At the heart of this site is a leucine, held on a target helix and met by three phenylalanines from the antibody's heavy chain. The target is HmoA, a heme-degrading monooxygenase from Propionivibrio, and the sequence shown may be one domain of it. The binder is an antibody Fv. Nothing here was tested at the bench: the structures and the effects on binding are all model predictions.

Target, HmoA: MFKVILKRTVPAGKEKELLALVTQLRIGASGQEGYISGETLHNSAKPEEYVVISIWDSEKSWLDWLASEARIAVQTQIDELLGTPTICESYVYPHMTHTV
Starting binder, heavy then light chain: VH: QVQLQQSGAELMKPGASVKISCKSTGYIFAYYFTEWIKQRPGHGLEWIGEIFPGFGITNYNEKFKGKATFTADTSSNTAYMQLSSLTFEDSAVYYCARLVRYSKSDSSDYWGQGTSVTVSS VL: DIVMTQSPSSLSASLGGRVTITCKASQDIGHNVGWYQHRPGKGPRLLIHYFKKLQPGIPSRFSGGGSGRDYSFNISNLEPEDIATYYCLQYYSGTTFGGGTKLEIK

The predicted pose of the binder on its target:
């Protein structure tokens, strides 16, 4: 399991366009092997600060999506809309070893 | 046209550090992985690792962790690899490349011209 | 790390002939293998990706195949330009080159 957090700052008045583009990303990602789920949130105290949380079966599946033409096409439009870069953080579950 | 242009040859002493540059043109640098490959005489090609400049994602071959460090400057479309604590085994030709990476890609593969690093006392 | 065991390490063959180069992965890599040509004084060039997909502009006399852990690369109708070292590359988990095969043509 590989968890990705994408952070975006959304200028006032651009929320509807951003959410449409994020929906396009989610539709594209849902057709990718290894996609599990995604959700879009904004910070309750700072509503301009958006986060997408997505879950993949592996880092390979995430990196394959990251490098895909479909993602690049939509992410280009997001970058043009926002004028600021998307920030990406990725997480794995802590490794646990059990003696049999 | 996609092109990767690397910095020139380096003559270094053991224990020093070297930084190799790779300038990209003809594509949006921030949206693609830049790969680094070592070609040591008599040892073939070795993948060192990669950087995704848009998100600052780096992945290293375990063998090169602590030896190689990747950075990128998206304003100049330039990737960098620093090699630290140079030894004679670091003498090689180093390539940057944009490789076809995943099974469903229709993209082409692009390579820099290579940078020769020679470590001698 | 996934190890790619490439064989043979060198080949000598005649013009117009056929050669086969193999790579064995240390685990199943799900067809995530590419084949590269590296001629002296040139940069490496991708010939085949995803075990059998020919890159644009690469002649059909180059071919690939295999499954699981076992992959093959073939050159038919050998030409003088085919003098090079050939490498397999896995990209299933991380990235690993095979040891290479030097091809000479008599």
């Amino acid at each position: 399991m590989f968890k990705v957090i994408l952070k975006r700052t959304v200028p006032a008045g651009k929320e509807k366009e951003l959410l449409a583009l994020v929906t396009q990303l989610r539709i594209g990602a849902s057709g990718q092997e290894g996609y599990i789920s995604g959700e879009t949130l904004h910070n309750s105290a700072k509503p301009e600060e958006y986060v997408v949380i997505s879950i993949w079966d592996s880092e390979k599946s995430w990196l394959d999506w990251l490098a895909s033409e479909a993602r690049i096409a939509v992410q280009t439009q997001i970058d043009e809309l926002l004028g600021t870069p998307t920030i990406c953080e990725s997480y794995v579950y802590p490794h646990m070893t059990h003696t049999v | 046209q996609v092109q990767l242009q690397q910095s020139g040859a380096e003559l270094m002493k053991p224990g020093a550090s070297v930084k190799i540059s790779c300038k990209s043109t003809g594509y949006i640098f921030a949206y693609y992985f830049t790969e680094w490959i070592k070609q040591r005489p008599g040892h073939g090609l070795e993948w060192i690792g990669e950087i995704f400049p848009g998100f600052g994602i780096t992945n290293y071959n375990e063998k090169f962790k602590g030896k190689a460090t990747f950075t990128a400057d998206t304003s100049s479309n330039t990737a960098y690899m620093q090699l630290s604590s140079l030894t004679f085994e670091d003498s090689a030709v180093y390539y940057c490349a944009r490789l076809v990476r995943y099974s469903k890609s229709d993209s082409s593969d692009y390579w820099g011209q290579g940078t020769s690093v020679t470590v001698s006392s | 790390d996934i190890v790619m065991t490439q064989s043979p390490s060198s080949l000598s063959a005649s013009l117009g002939g056929r050669v086969t180069i193999t790579c064995k992965a240390s685990q199943d890599i799900g067809h995530n293998v590419g084949w590269y040509q590296h001629r002296p004084g040139k940069g490496p060039r991708l010939l085949i990706h995803y075990f059998k997909k020919l890159q644009p502009g690469i002649p059909s006399r180059f071919s690939g195949g295999g499954s699981g852990r076992d992959y093959s690369f073939n050159i038919s109708n050998l030409e003088p330009e085919d003098i090079a070292t050939y490498y397999c590359l896995q990209y299933y988990s991380g990235t690993t080159f095979g040891g290479g095969t030097k091809l000479e043509i008599k």

Residues are numbered sequentially along each chain. H: and L: mark the binder's heavy and light chains; residues without a prefix belong to the target. The leucine is Leu66, met by H:Phe33, H:Phe52 and H:Phe55. Around it lie greasy neighbours such as Leu63 and Ile72, and charged ones such as Lys60, Asp64, Glu69, Arg71 and Asp79. The starting design is the first baseline.

This round pairs H:F33I in CDR-H1 with H:Y102F in CDR-H3. H:Phe33 packs against Leu63, Leu66 and Ala67; H:Tyr102 lies against Asp64 and Ser68. Following H:F33I and H:Y102F, how does the binder compare with the baseline in its binding to HmoA?
Prediction: It binds much worse, and the baseline stays. The model finds no reliable placement for the variant. Isoleucine lacks phenylalanine's flat ring, which may matter at 33, but the two substitutions are not separated.

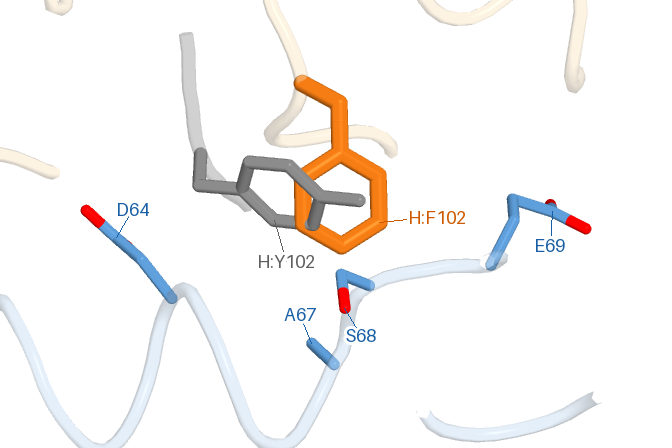
H:Y102F laid onto the earlier design's pose, with the old side chain gray, the new one orange and target residues Asp64, Ala67, Ser68 and Glu69 blue. Here and below, any dashes link polar atoms that lie close in one sampled model; some don't hold up in repeat predictions, and the text doesn't count them.

Two CDR-H2 substitutions come next, H:F52D and H:G54R. H:Phe52 packs on Leu66, while H:Gly54 only grazes Thr86. If you have time, could you check for me whether this pair gives HmoA a stronger partner than the baseline?
Prediction: No, a far weaker one; the baseline stays. Again no trustworthy pose emerges. A charged aspartate is probably a poor replacement for a ring resting on leucine, though H:G54R may share the blame.

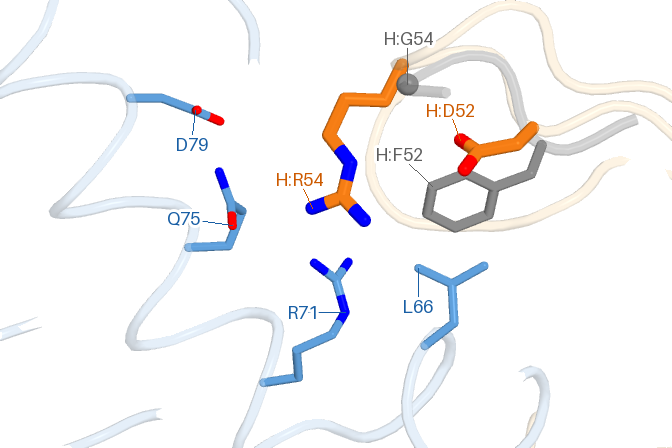
H:F52D and H:G54R laid onto the earlier design's pose, near Leu66, Arg71, Gln75 and Asp79.

Now H:Y31V in CDR-H1, H:Y102P in CDR-H3 and L:Y91A in CDR-L3 are made together. H:Tyr31 packs on Ile72 and Thr76 and hydrogen-bonds to Asp79; H:Tyr102 touches Asp64 and Ser68; L:Tyr91 has slight contact with Lys60. Is it true, as my colleague thinks, that this triple variant binds HmoA more poorly than the baseline? I would value your opinion.
Prediction: Yes, your colleague is right, and by a wide margin. The baseline stays. No dependable pose is found. Three tyrosines give way to smaller, nonpolar side chains, a likely loss of contact that cannot be pinned on any one of them.

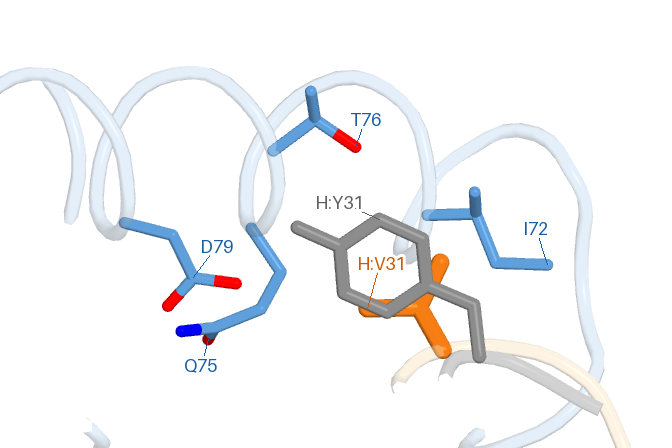
H:Y31V, with target residues Ile72, Gln75, Thr76 and Asp79.

H:Y31F stands alone here. It keeps the ring that packs on Ile72 and Thr76 but removes the hydroxyl, and H:Tyr31 also has a hydrogen bond to Asp79. Does H:Y31F make the association with HmoA less stable?
Prediction: Yes, much less stable; the baseline stays. The model has no confidence in where the variant sits. Since only the hydroxyl is gone, its polar link to Asp79 is the likely loss.

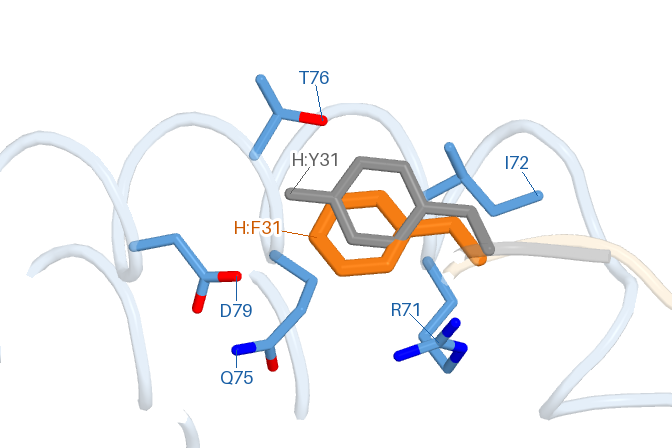
H:Y31F, with Arg71, Ile72, Gln75, Thr76 and Asp79.

H:F55W, in CDR-H2, enlarges a ring that already packs on Leu6, Trp62, Leu66, Thr86 and Cys88. Would the H:F55W variant hurt the binder's grip on the target?
Prediction: Yes, it would weaken binding, though not drastically, and the baseline stays. H:Trp55 keeps all five contacts and even adds a hydrogen bond to the backbone of Thr86. The contacts therefore don't explain the result; tryptophan's extra bulk may carry a cost they don't show.

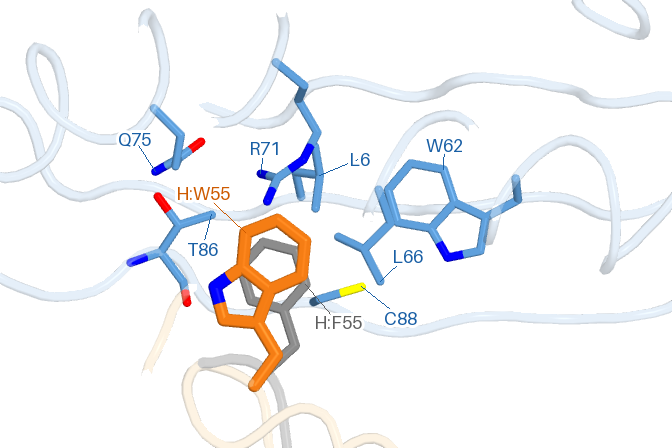
H:F55W, with Leu6, Trp62, Leu66, Arg71, Gln75, Thr86 and Cys88.

H:A30K in CDR-H1 is joined by L:T95A in CDR-L3. Neither original residue has a lasting contact with HmoA. If these were the only differences from the baseline, would binding remain the same?
Prediction: No, it would increase, and the pair becomes the new baseline. H:Lys30 forms a salt bridge with Asp79, a natural match of opposite charges, while L:Ala95 still touches nothing. The salt bridge probably helps, but the two were never tried apart. H:Tyr102 also shifts, gaining Leu63 and losing Asp64 and Ser68, and H:Phe33 loses Leu63.

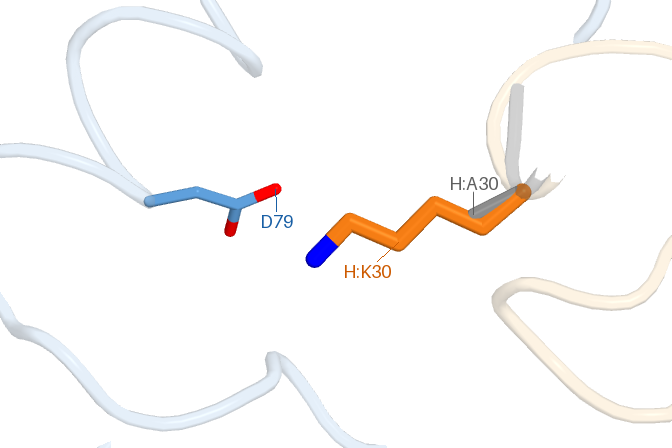
H:A30K, with target residue Asp79.

H:Y31R and H:F55L are combined in this round. H:Tyr31 packs on Ile72, Thr76 and Asp79 and hydrogen-bonds to Asp79; H:Phe55 still covers Leu6, Trp62, Leu66, Thr86 and Cys88. Following H:Y31R and H:F55L, how does the binder compare with the baseline?
Prediction: It binds much worse, and the baseline stays. No credible pose is found. Arginine's charge is opposite to that of Asp79, yet both substitutions give up an aromatic ring, which may be the larger loss.

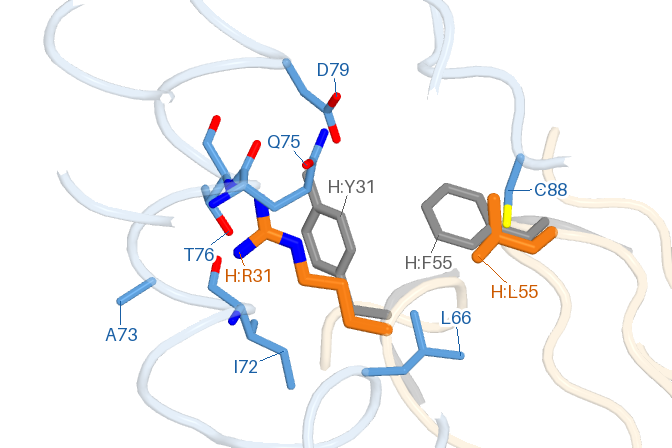
H:F55L and H:Y31R laid onto the earlier design's pose, near Leu66, Ile72, Ala73, Gln75, Thr76, Asp79 and Cys88.

H:R101I, in CDR-H3, replaces a charged residue that makes no lasting contact. If you have time, could you check for me whether H:R101I gives HmoA a stronger partner than the baseline?
Prediction: Yes, a stronger partner, and it becomes the new baseline. The backbones of H:Ile101 and L:Tyr91 now each hydrogen-bond to Lys60, and H:Tyr102 regains Asp64, while L:Tyr92 eases off Lys60. Removing a positive charge near Lys60 may ease repulsion.

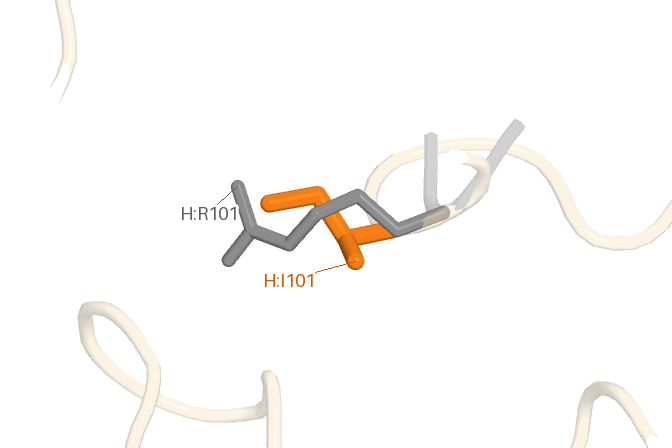
H:R101I, with no target residue close enough to be drawn.

H:S103T, also in CDR-H3, adds one methyl group to a side chain with no lasting target contact. Is it true, as my colleague thinks, that the H:S103T variant binds HmoA more poorly than the baseline? I would value your opinion.
Prediction: Yes, your colleague is right, and the baseline stays. H:Thr103 merely brushes Asp64, so the contacts offer no clear reason for the drop.

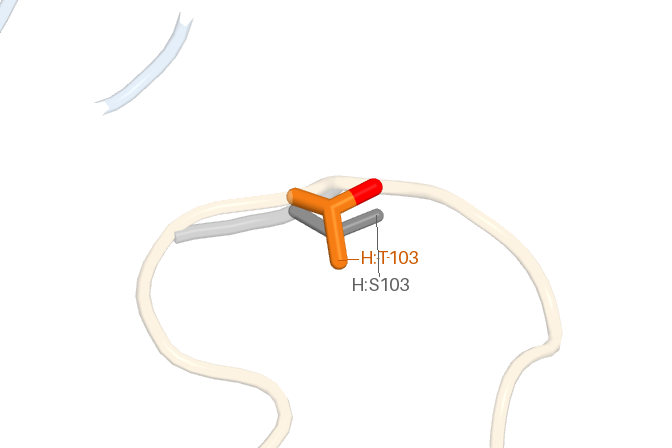
H:S103T, with no target residue close enough to be drawn.

Three substitutions arrive together: H:I28K in CDR-H1, H:F55Y in CDR-H2 and L:Y92S in CDR-L3. H:Ile28 has no steady contact, H:Phe55 packs on Leu6, Trp62, Leu66, Thr86 and Cys88, and L:Tyr92 skims Lys60. Do they make the association less stable?
Prediction: No, the association becomes more stable, and the trio forms the new baseline. H:Tyr55 gives up Leu6 and Trp62 but gains a hydrogen bond to Arg71, which suits a ring with a polar end. H:Lys28 and L:Ser92 have only slight contacts, with Thr76 and Lys60. H:Tyr31 also reaches Gln75. The individual contributions remain unknown.

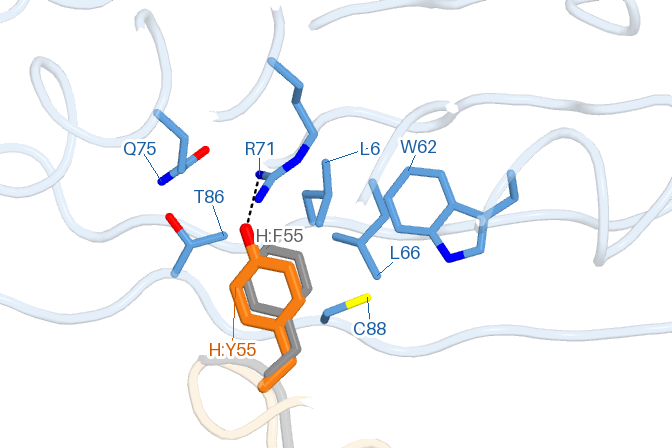
H:F55Y, with Leu6, Trp62, Leu66, Arg71, Gln75, Thr86 and Cys88.

H:Y55I is now made with L:Y91D. H:Tyr55 packs on Leu66, Thr86 and Cys88 and hydrogen-bonds to Arg71; L:Tyr91 reaches Lys60 through its backbone. Would this double variant hurt the binder's grip on HmoA?
Prediction: Yes, it would weaken binding greatly, and the baseline stays. L:Asp91 keeps the backbone bond and adds a salt bridge to Lys60, but H:Ile55 loses Thr86 and Arg71. Isoleucine has no polar group for Arg71, a plausible part of the cost.

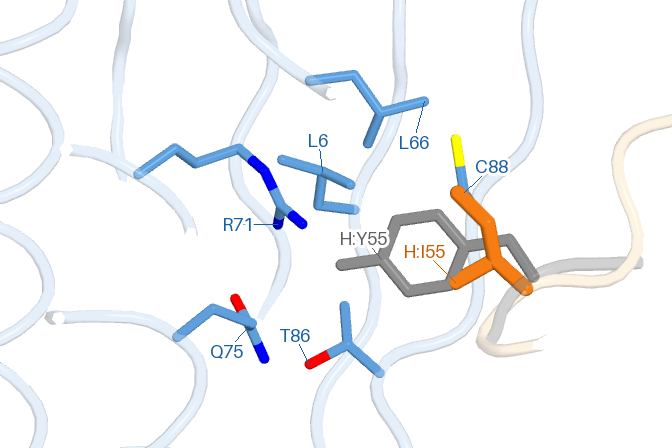
H:Y55I, with Leu6, Leu66, Arg71, Gln75, Thr86 and Cys88.

H:Y31T and L:Y91V form the next pair. H:Tyr31 packs on Ile72, Gln75, Thr76 and Asp79, with its hydrogen bond to Asp79; L:Tyr91 holds Lys60 by its backbone. If these were the only differences from the baseline, would binding remain the same?
Prediction: No, it would decrease sharply, and the baseline stays. The model cannot place the variant with confidence. Threonine keeps a hydroxyl but has no ring, so lost packing may contribute, alongside any effect of L:Y91V.

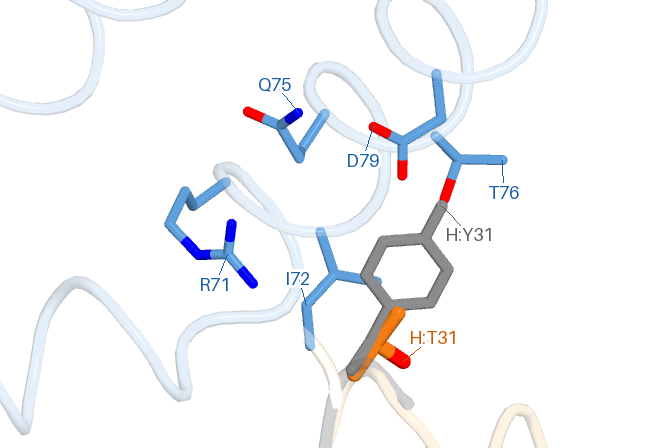
H:Y31T, with Arg71, Ile72, Gln75, Thr76 and Asp79.

H:F33W is tried singly. H:Phe33 packs on Leu63, Leu66 and Ala67. Following H:F33W, how does the binder compare with the baseline in its binding to HmoA?
Prediction: It binds much worse, and the baseline stays. H:Trp33 keeps only Leu63, and neighbouring H:Tyr32 loses its packing on Glu69. The larger ring is probably too big for this spot.

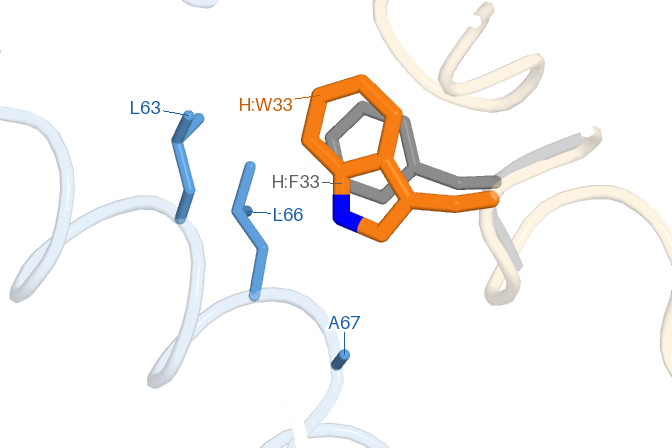
H:F33W, with Leu63, Leu66 and Ala67.

H:Y32R in CDR-H1 accompanies H:Y55D in CDR-H2. H:Tyr32 packs on Glu69 and Ile72 and hydrogen-bonds to Glu69; H:Tyr55 has its Leu66, Thr86, Cys88 and Arg71 contacts. If you have time, could you check for me whether the pair gives HmoA a stronger partner than the baseline?
Prediction: No, a far weaker one, and the baseline stays. H:Arg32 forms a salt bridge with Glu69 and keeps Ile72, but H:Asp55 has only faint contact with Leu66, Thr86 and Cys88. Trading a ring for a small charged group likely costs packing there.

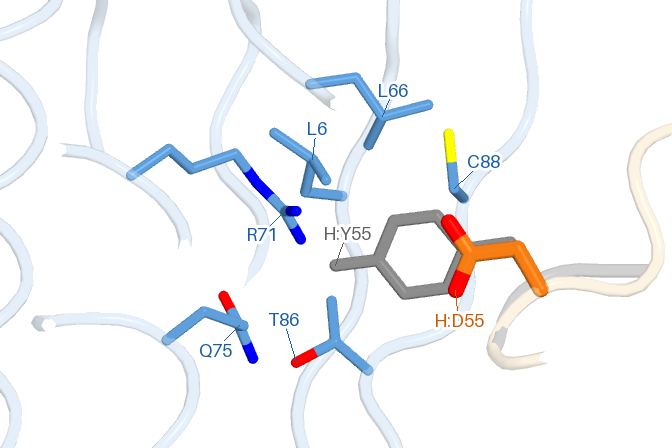
H:Y55D, with Leu6, Leu66, Arg71, Gln75, Thr86 and Cys88.

H:Y31R returns, now with H:Y55S and L:S92N. H:Tyr31 and H:Tyr55 hold the contacts already described, and L:Ser92 lightly meets Lys60. Is it true, as my colleague thinks, that this variant binds HmoA more poorly than the baseline? I would value your opinion.
Prediction: Yes, your colleague is right, and the drop is large. The baseline stays. No convincing pose appears. Two aromatic rings are lost at once, a likely but unseparated cause.

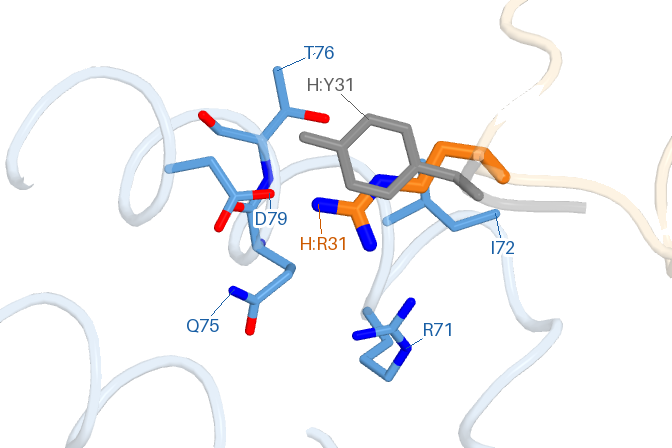
H:Y31R laid onto the earlier design's pose, near Arg71, Ile72, Gln75, Thr76 and Asp79.

H:Y32R is paired this time with H:Y102S. H:Tyr32 holds Glu69 and Ile72; H:Tyr102 packs on Lys60, Leu63, Asp64 and Ala67. Does the pair make the association less stable?
Prediction: Yes, less stable, though not drastically, and the baseline stays. H:Arg32 again has its salt bridge with Glu69, and H:Tyr55 now packs on Arg71, but H:Ser102 only just meets Asp64. Serine is too small to replace the tyrosine's packing, which may outweigh those gains.

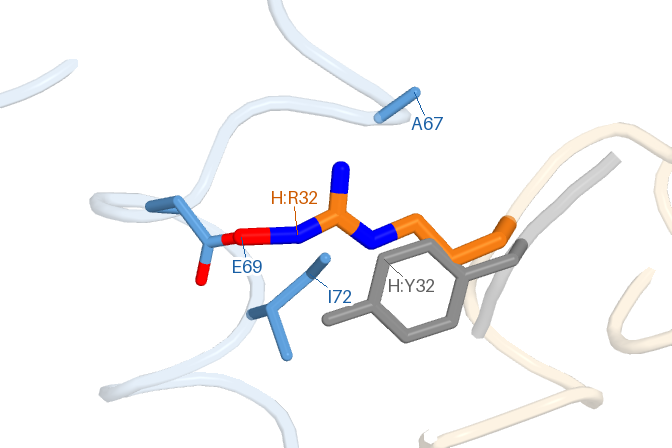
H:Y32R, with Ala67, Glu69 and Ile72.

The last baseline is therefore the overall best, predicted to bind far better than the start. It carries H:I28K, H:A30K, H:F55Y, H:R101I, L:Y92S and L:T95A.

Final binder, heavy then light chain: VH: QVQLQQSGAELMKPGASVKISCKSTGYKFKYYFTEWIKQRPGHGLEWIGEIFPGYGITNYNEKFKGKATFTADTSSNTAYMQLSSLTFEDSAVYYCARLVIYSKSDSSDYWGQGTSVTVSS VL: DIVMTQSPSSLSASLGGRVTITCKASQDIGHNVGWYQHRPGKGPRLLIHYFKKLQPGIPSRFSGGGSGRDYSFNISNLEPEDIATYYCLQYSSGATFGGGTKLEIK

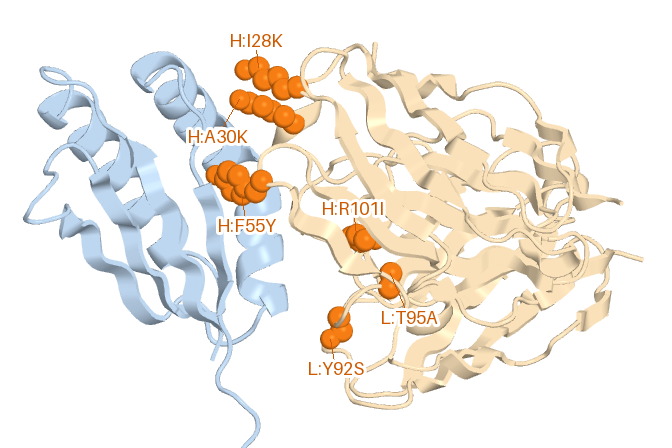
The whole final complex, target pale blue and binder pale orange, with the side chains that differ from the start as orange spheres.

What does this target want from a binder? The predictions favor aromatic rings on the greasy helix face, with polar groups reaching the charges around it. The clearest case is H:31, which wants tyrosine: phenylalanine alone fails badly, and valine, threonine and arginine fail in combinations. At H:33, phenylalanine suits Leu63, Leu66 and Ala67; tryptophan alone is much worse, and isoleucine fared badly alongside another change. At H:55, tyrosine is favored for packing plus a bond to Arg71. Tryptophan was worse than phenylalanine, and leucine, isoleucine, aspartate and serine all sat in much weaker combinations.

The evidence is thinner elsewhere. Keeping H:Phe52 on Leu66, H:Tyr32 by Glu69 and H:Tyr102 near Leu63 and Asp64 looks prudent, but their replacements were never tested alone. A lysine at H:30 is a sensible partner for Asp79, again from a paired change. Near Lys60, the predictions favor isoleucine over arginine at H:101, and backbone bonds from H:101 and L:91; an added salt bridge at L:91 did not rescue its variant. H:Ser103 is best left alone. Above all, avoid giving up a well-packed ring for a small or charged side chain, and don't assume that a new contact means stronger predicted binding.